# A minibinder against a Sphingomonas RelE/ParE family toxin

The surface this binder covers spans two helices and a neighbouring strand, where hydrophobic side chains lie among arginines and lysines. It belongs to a type II toxin-antitoxin system RelE/ParE family toxin from an unclassified Sphingomonas. All structures and binding effects described here are computed, and none is measured.

Target sequence, possibly one domain of the protein: MRKLRLSAVASADLRDIRQHSKTIFGAKVALDYMNGFRSVFGLLRERPLAGTVEEGLGQEVRKFSYRSHAVYYRFEDDVIDVIRILHHAQNARAQIGARQ

Starting binder, 83 residues: QTEEEDIELLKDALFEVLIENNLSFDVAEKVAKKEAKKLYKKNFKNLSEKDKEKLIKKFGKDIIKFLKKEEKKNGKFNIDLIQ

Each variant makes changes to the template, meaning the best binder so far.

## 1. E29W

Glu29, in the binder's second helix, only grazes target Arg38. Is the E29W variant expected to bind less or more avidly than the template?

Prediction: Less avidly. The variant cannot be placed reliably on the target, so no contacts explain the result. The starting design remains the template.

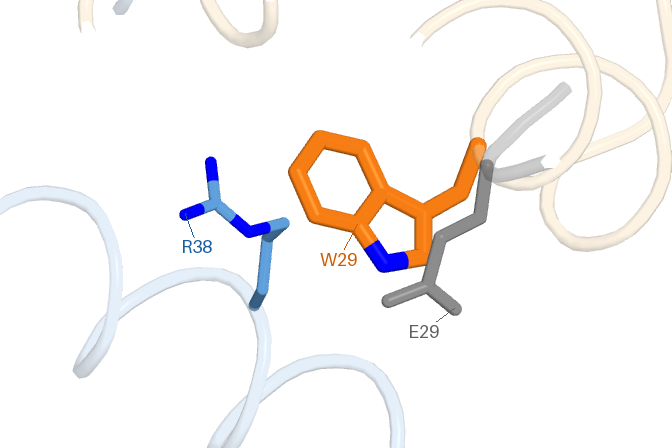
E29W beside target Arg38, with the old side chain gray, the new one orange and the target residue blue. In every panel, a dashed line is a polar contact in that particular model; only those that persist from model to model count as bonds in the text.

## 2. F25K

Phe25, in a binder loop, rests against target Phe41 and Arg45. Quick check on F25K: predicted gain, loss, or wash?

Prediction: Loss. No dependable binding arrangement emerges. Lysine probably gives up hydrophobic packing while bringing positive charge toward target Arg45. The template keeps Phe25.

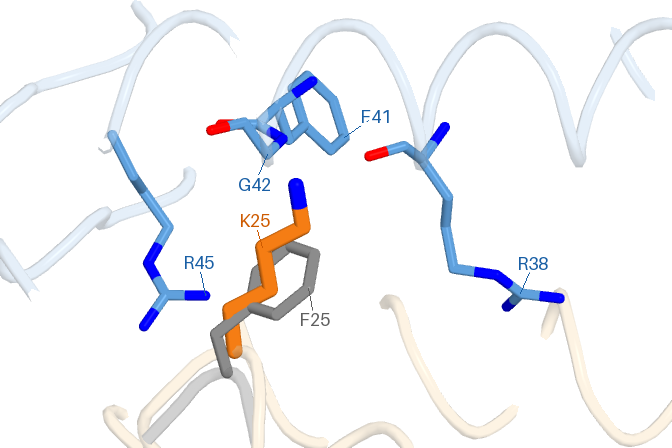
F25K overlaid on the earlier design's pose, with target Arg38, Phe41, Gly42 and Arg45.

## 3. E29K+Q83I

Binder Glu29 lies at the edge of target Arg38, while the binder's terminal Gln83 touches target Lys3 and hydrogen-bonds to it through its backbone. If E29K+Q83I were built, would it beat the template at binding?

Prediction: Probably not; it would fall short. Its position on the target is uncertain. A lysine near target Arg38 may be repelled, but the two changes cannot be separated. Neither is kept.

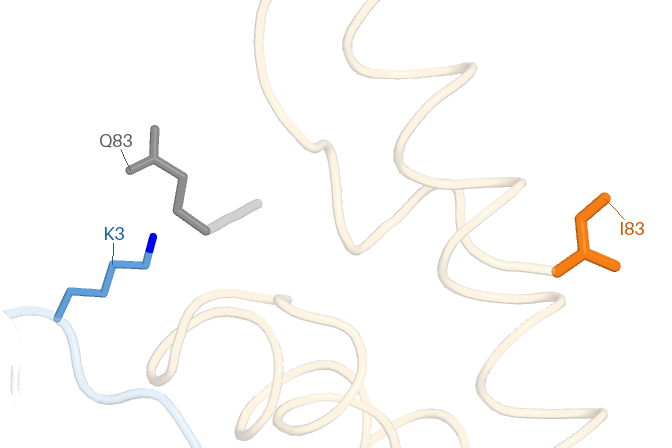
Q83I superimposed on the earlier design's pose, beside target Lys3.

## 4. L9F+F15W

In the binder's first helix, Leu9 sits among target Arg18, Lys22, Ala27, Ala30 and Leu31, and binder Phe15 leans on target Arg38. What consequence does L9F+F15W have for modelled binding?

Prediction: Binding becomes much stronger. Binder Phe9 occupies the same pocket, and Trp15 reaches target Phe41 as well as Arg38. Binder Phe25 picks up target Leu4, while binder Glu49 loses its hydrogen bond to target Gln19. The larger side chains probably fill the interface better, though their separate shares are unknown. Both enter the template.

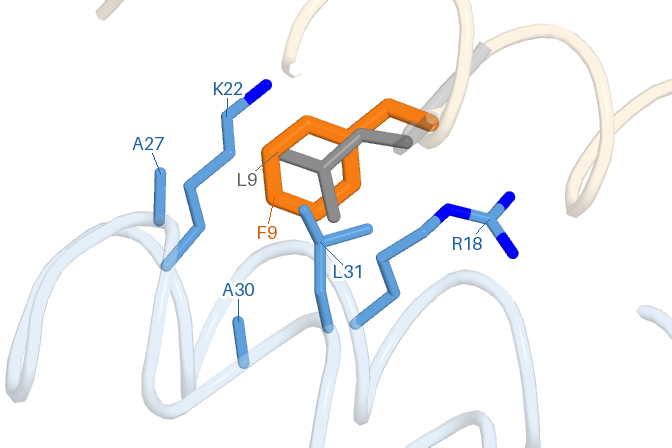
L9F among target Arg18, Lys22, Ala27, Ala30 and Leu31.

## 5. E8Q+D80G+I82S

Binder Glu8 lies against target Leu31. In the binder's tail, Asp80 forms a salt bridge with target Lys3, which binder Ile82 brushes. How is E8Q+D80G+I82S expected to change affinity?

Prediction: It probably lowers it sharply. The complex is too uncertain to read. Removing the salt bridge and loosening the tail with glycine could both contribute. The template stands.

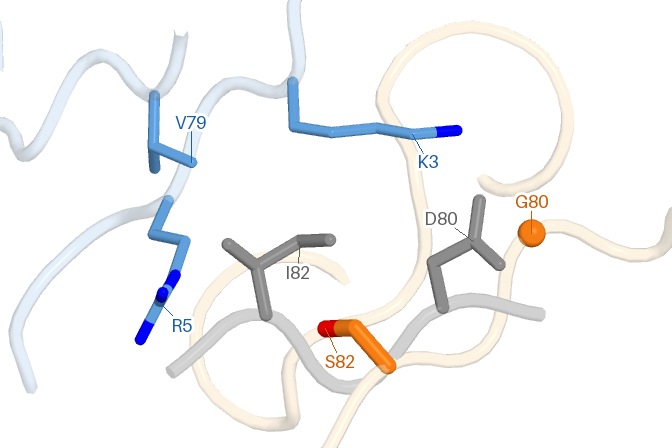
I82S and D80G laid over the earlier design's pose, with target Lys3, Arg5 and Val79.

## 6. I19V+F25V

Binder Ile19 contacts target Leu6, and binder Phe25 contacts target Leu4, Phe41 and Arg45. How would you characterise the computed effect of I19V+F25V?

Prediction: Unfavourable; binding suffers. Binder Val19 still meets target Leu6. Binder Val25 keeps target Leu4 and Phe41 and adds a backbone hydrogen bond to the former, but loses target Arg45. The binder shifts, and its Phe9 leaves target Arg18. Despite some new contacts, the two valines may underfill this patch, and neither is retained.

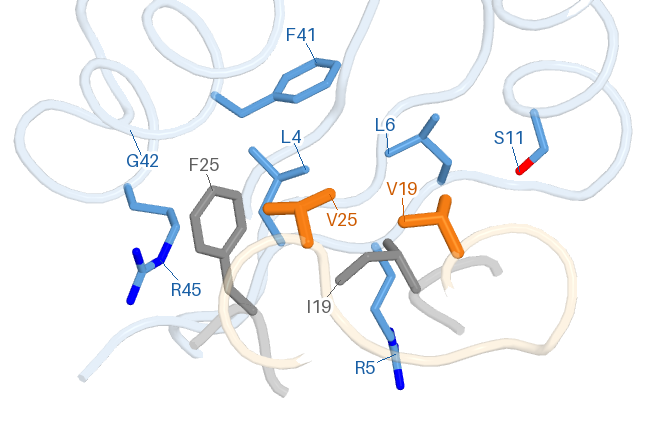
F25V and I19V with target residues including Leu4, Leu6, Phe41 and Arg45.

## 7. E20R+E53R

Binder Glu20 touches target Ala8 and hydrogen-bonds to target Ser11. Glu53, in the binder's third helix, forms a salt bridge with target Arg15. Should E20R+E53R bind less or more avidly than the template?

Prediction: Far less avidly. No trustworthy pose is found. Two charge reversals facing an arginine-rich surface plausibly turn attraction into repulsion. The template is unchanged.

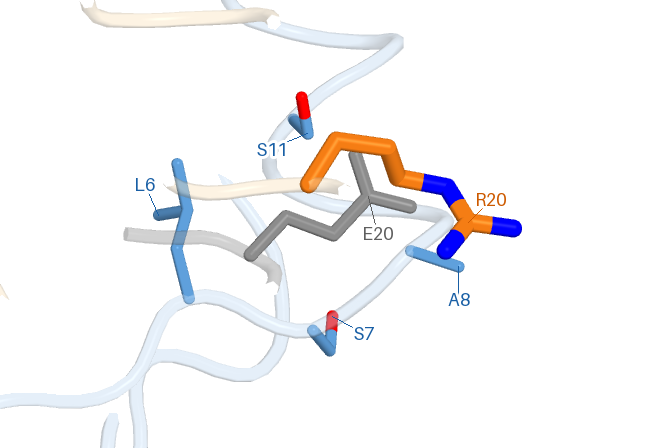
E20R near target Leu6, Ser7, Ala8 and Ser11.

## 8. E16L+E49Y

Binder Glu16 lies against target Leu14 and pairs with the charge of target Arg18; binder Glu49 scarcely reaches target Gln19. Is E16L+E49Y an expected gain, loss, or wash?

Prediction: A large loss. The binding geometry is unresolved. Removing the salt bridge is a likely cause, although the tyrosine may contribute. Both changes are dropped.

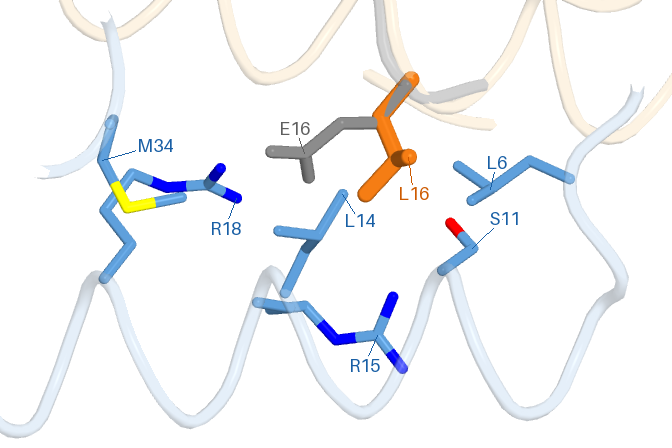
E16L placed on the earlier design's pose, with target residues including Ser11, Leu14, Arg15 and Arg18.

## 9. E5D+E49M+E53Q

Binder Glu5 contacts target Ala27 and Leu31, binder Glu49 skims target Gln19, and binder Glu53 pairs with target Arg15. Assuming E5D+E49M+E53Q were built, would it outbind the template?

Prediction: Probably not; it would fall far short. No reliable complex is available to inspect. Glutamine cannot keep the salt bridge, and the shorter aspartate may pack less well, but no single change can be blamed. The template stays.

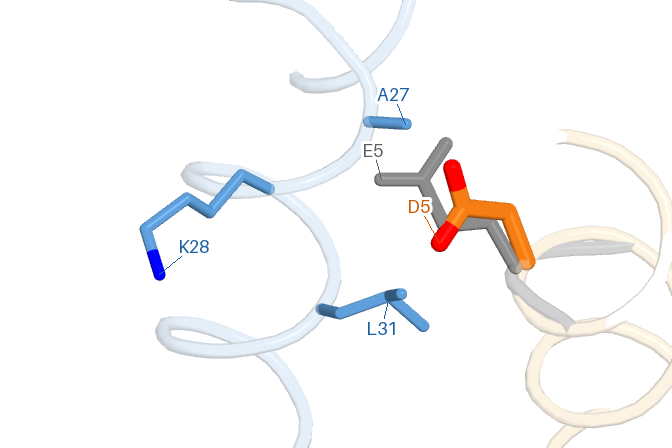
E5D overlaid on the earlier design's pose, with target Ala27, Lys28 and Leu31.

## 10. D12F+I19L+E20S

Along the binder's first helix, Asp12 forms a salt bridge with target Arg38, Ile19 meets target Leu6, and Glu20 contacts target Ala8 and Ser11. What does D12F+I19L+E20S do to modelled binding?

Prediction: Binding becomes stronger. Binder Phe12 lies against target Met34 and Arg38, binder Leu19 keeps target Leu6, and binder Ser20 makes only glancing contact. Binder Glu16 gains a hydrogen bond to target Ser11, and binder Glu53 switches its salt bridge from target Arg15 to Arg18. Ring packing may outweigh the lost polar contacts, though no change is isolated. All three join the template.

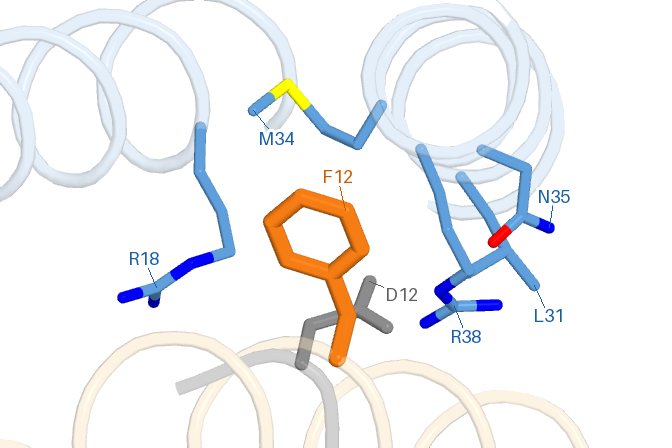
D12F among target Arg18, Leu31, Met34, Asn35 and Arg38.

## 11. S20H+E49Y

Binder Ser20 lightly touches target Leu6 and Ser11, and binder Glu49 now grazes target Lys22. How does S20H+E49Y change predicted affinity?

Prediction: It probably lowers it. Binder His20 hydrogen-bonds to the backbone of target Leu6 and contacts target Ala8 and Ser11, while binder Tyr49 meets target Gln19. These added contacts do not explain the decline. Neither change is kept.

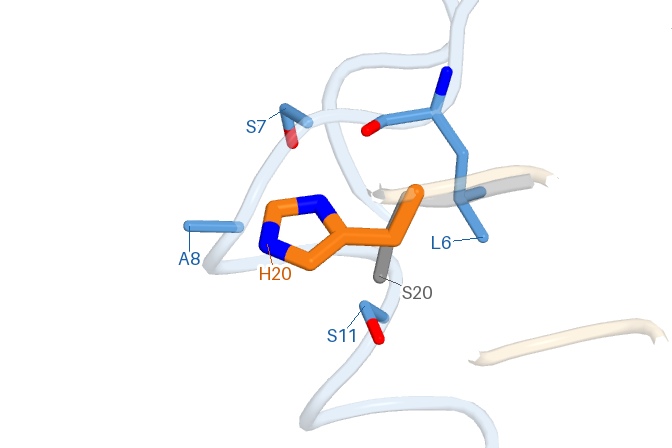
S20H beside target Leu6, Ser7, Ala8 and Ser11.

## 12. F9E+L19V+S20Q

Binder Phe9 fills the pocket lined by target Arg18, Lys22, Ala27, Ala30 and Leu31. Binder Leu19 rests on target Leu6, which binder Ser20 brushes. How would you describe the computed effect of F9E+L19V+S20Q?

Prediction: Very unfavourable; binding suffers greatly. Binder Glu9 forms a salt bridge with target Lys22 but abandons the rest of the pocket. Binder Val19 keeps target Leu6, and binder Gln20 only skims the surface. The vacated pocket is a plausible cause, although the other changes may matter. The template holds.

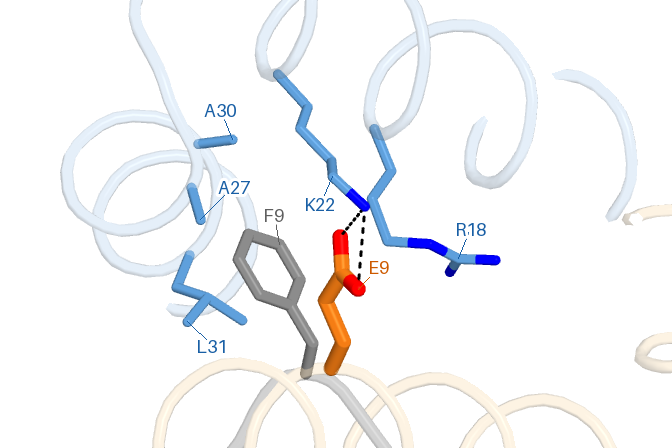
F9E with target Arg18, Lys22, Ala27, Ala30 and Leu31.

## 13. E29W

In the current template, binder Glu29 still makes only marginal contact with target Arg38. Is this E29W variant expected to bind less or more avidly?

Prediction: More avidly. Binder Trp29 settles against target Arg38, binder Phe12 adds target Leu31 and Asn35, and binder Gln1 hydrogen-bonds to target Lys22. Some links to target Ser11 and Arg18 are lost.

The same change lowers predicted binding in variant 1, so context matters. Perhaps binder Phe12 and Trp15 now hold target Arg38 where another ring can reach it. Trp29 enters the template.

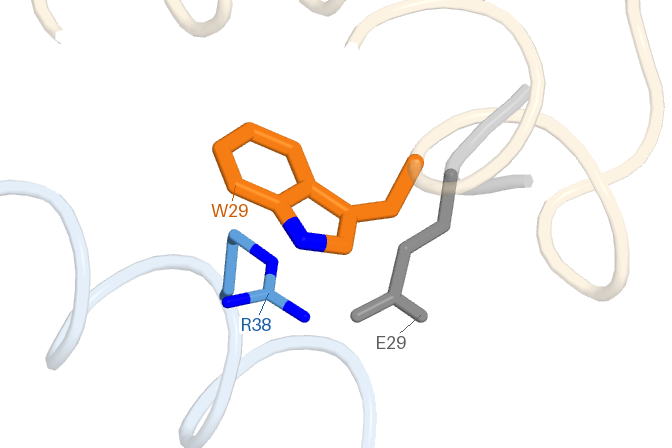
E29W next to target Arg38.

## 14. F12W

Binder Phe12 nestles among target Leu31, Met34, Asn35 and Arg38. Quick check on F12W: predicted gain, loss, or wash?

Prediction: A large loss. Binder Trp12 loses target Leu31 while keeping the other neighbours. Farther away, binder Leu19 leaves target Phe41, and binder Phe25 leaves target Gly42. The double ring may be too bulky, disturbing how the helix sits. Phe12 stays in the template.

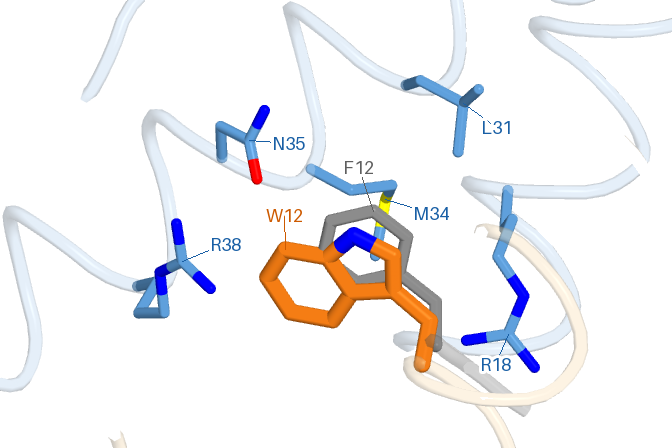
F12W among target Arg18, Leu31, Met34, Asn35 and Arg38.

## 15. F25L+Q83H

Binder Phe25 covers target Leu4, Phe41, Gly42 and Arg45, and binder Gln83 touches target Lys3. If made, would F25L+Q83H beat the template at binding?

Prediction: Probably not; they would be about even. Binder Leu25 retains target Phe41 and Arg45, while binder His83 finds no lasting partner. Leucine seems to preserve the packing that matters most here. The template is not replaced.

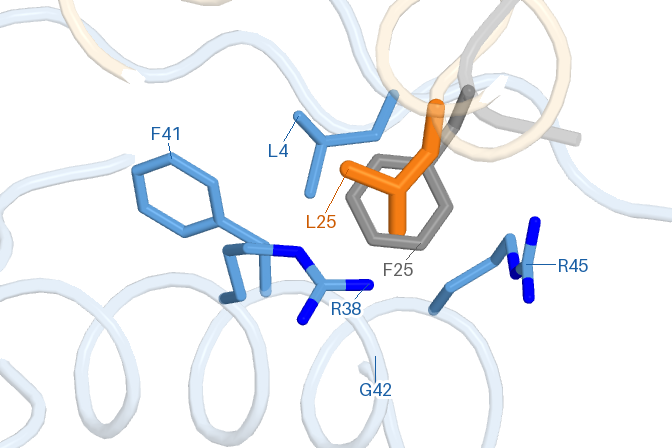
F25L with target Leu4, Arg38, Phe41, Gly42 and Arg45.

## 16. Q1N

Gln1, at the binder's amino terminus, hydrogen-bonds to target Lys22. What consequence does Q1N have for modelled binding?

Prediction: Essentially none. The shorter Asn1 loses the bond and only brushes target Lys22 and Ala27. A hydrogen bond at a flexible chain end probably contributes little. The template keeps Gln1.

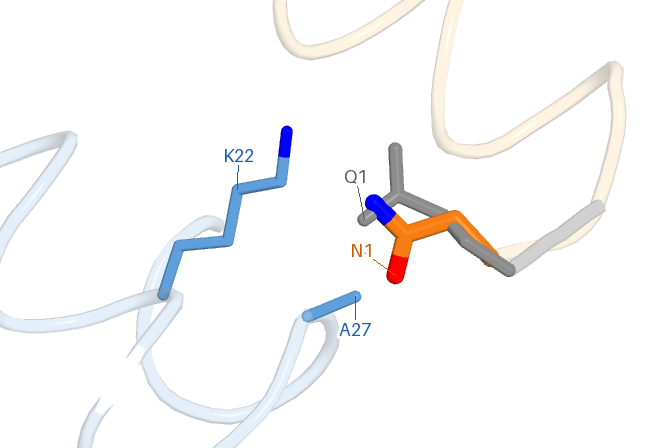
Q1N near target Lys22 and Ala27.

## 17. L19W+E53Y

Binder Leu19 contacts target Leu6 and Phe41, and binder Glu53 forms a salt bridge with target Arg15. How should L19W+E53Y change affinity?

Prediction: It probably lowers it. Binder Trp19 keeps both neighbours, adds target Leu4 and Arg5, and hydrogen-bonds to the backbone of target Leu4. Binder Tyr53 replaces the salt bridge with a hydrogen bond. Lost charge pairing or crowding by tryptophan may outweigh the new contacts. Neither change is carried forward.

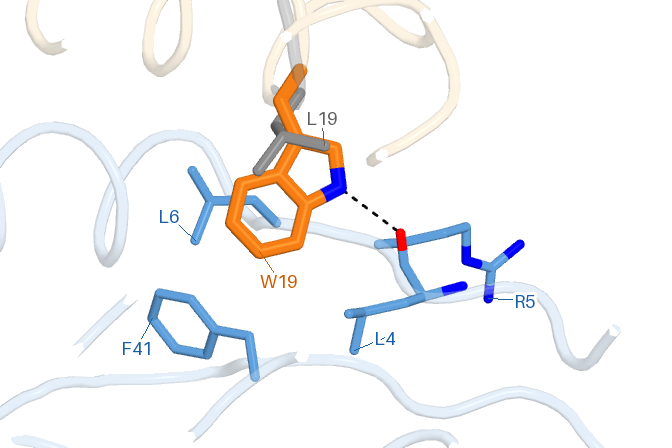
L19W beside target Leu4, Arg5, Leu6 and Phe41.

## 18. F12Y

The ring of binder Phe12 touches target Leu31, Met34, Asn35 and Arg38. How would you characterise the computed effect of F12Y?

Prediction: Neutral; binding is about the same. Binder Tyr12 keeps those contacts and hydrogen-bonds to the side chain and backbone of target Asn35. These bonds may only repay the cost of taking the hydroxyl out of water. The template retains Phe12.

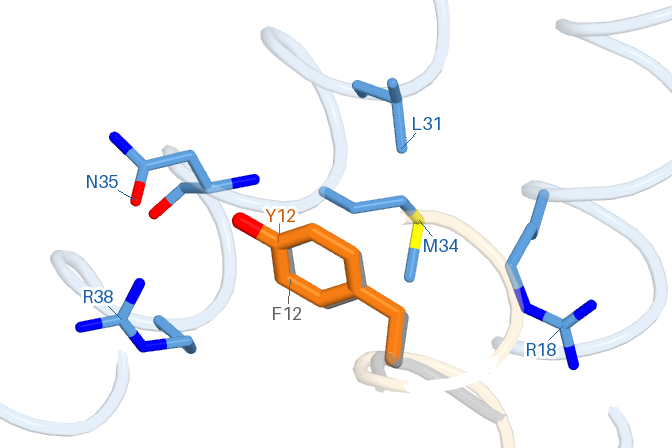
F12Y among target Arg18, Leu31, Met34, Asn35 and Arg38.

## What this target wants from a binder

The best design is variant 13, which carries L9F+D12F+F15W+I19L+E20S+E29W. It is predicted to bind far better than the starting design, and its interface is modelled with confidence.

Final sequence: QTEEEDIEFLKFALWEVLLSNNLSFDVAWKVAKKEAKKLYKKNFKNLSEKDKEKLIKKFGKDIIKFLKKEEKKNGKFNIDLIQ

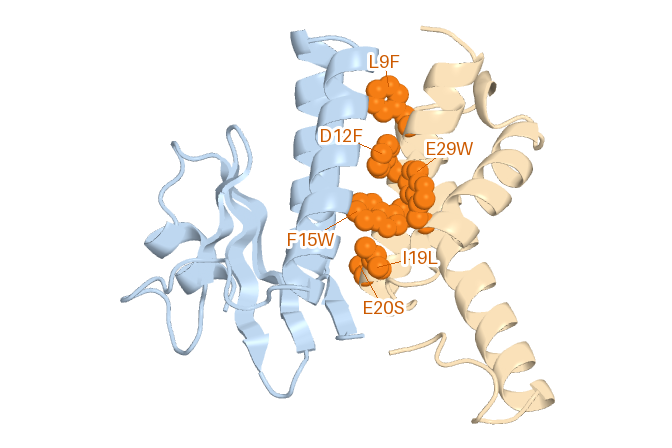
The whole final complex, with the target pale blue, the binder pale orange and the side chains that differ from the start as orange spheres.

The predictions favour a hydrophobic stripe along the binder's first helix. Binder Phe9 fills the pocket around target Ala27, Ala30 and Leu31. Position 12 suits a single aromatic ring, phenylalanine or tyrosine. Binder Trp15 spans target Arg38 and Phe41, and a medium-sized side chain such as leucine at position 19 covers target Leu6. With that stripe present, tryptophan at position 29 is favoured against target Arg38. Position 25 suits phenylalanine and appears to tolerate leucine.

Around this core, the predictions favour keeping acidic residues opposite the target's positive charges, notably binder Glu16 facing target Arg18 and binder Glu53 facing target Arg15, although that evidence comes from combined changes. They disfavour tryptophan at position 12 and lysine at 25, along with combinations that put glutamate at 9, shrink 19 to valine or reverse acidic charges. Extra hydrogen bonds alone are a poor guide to predicted affinity; a hydrophobic side chain sized to its site appears to matter more.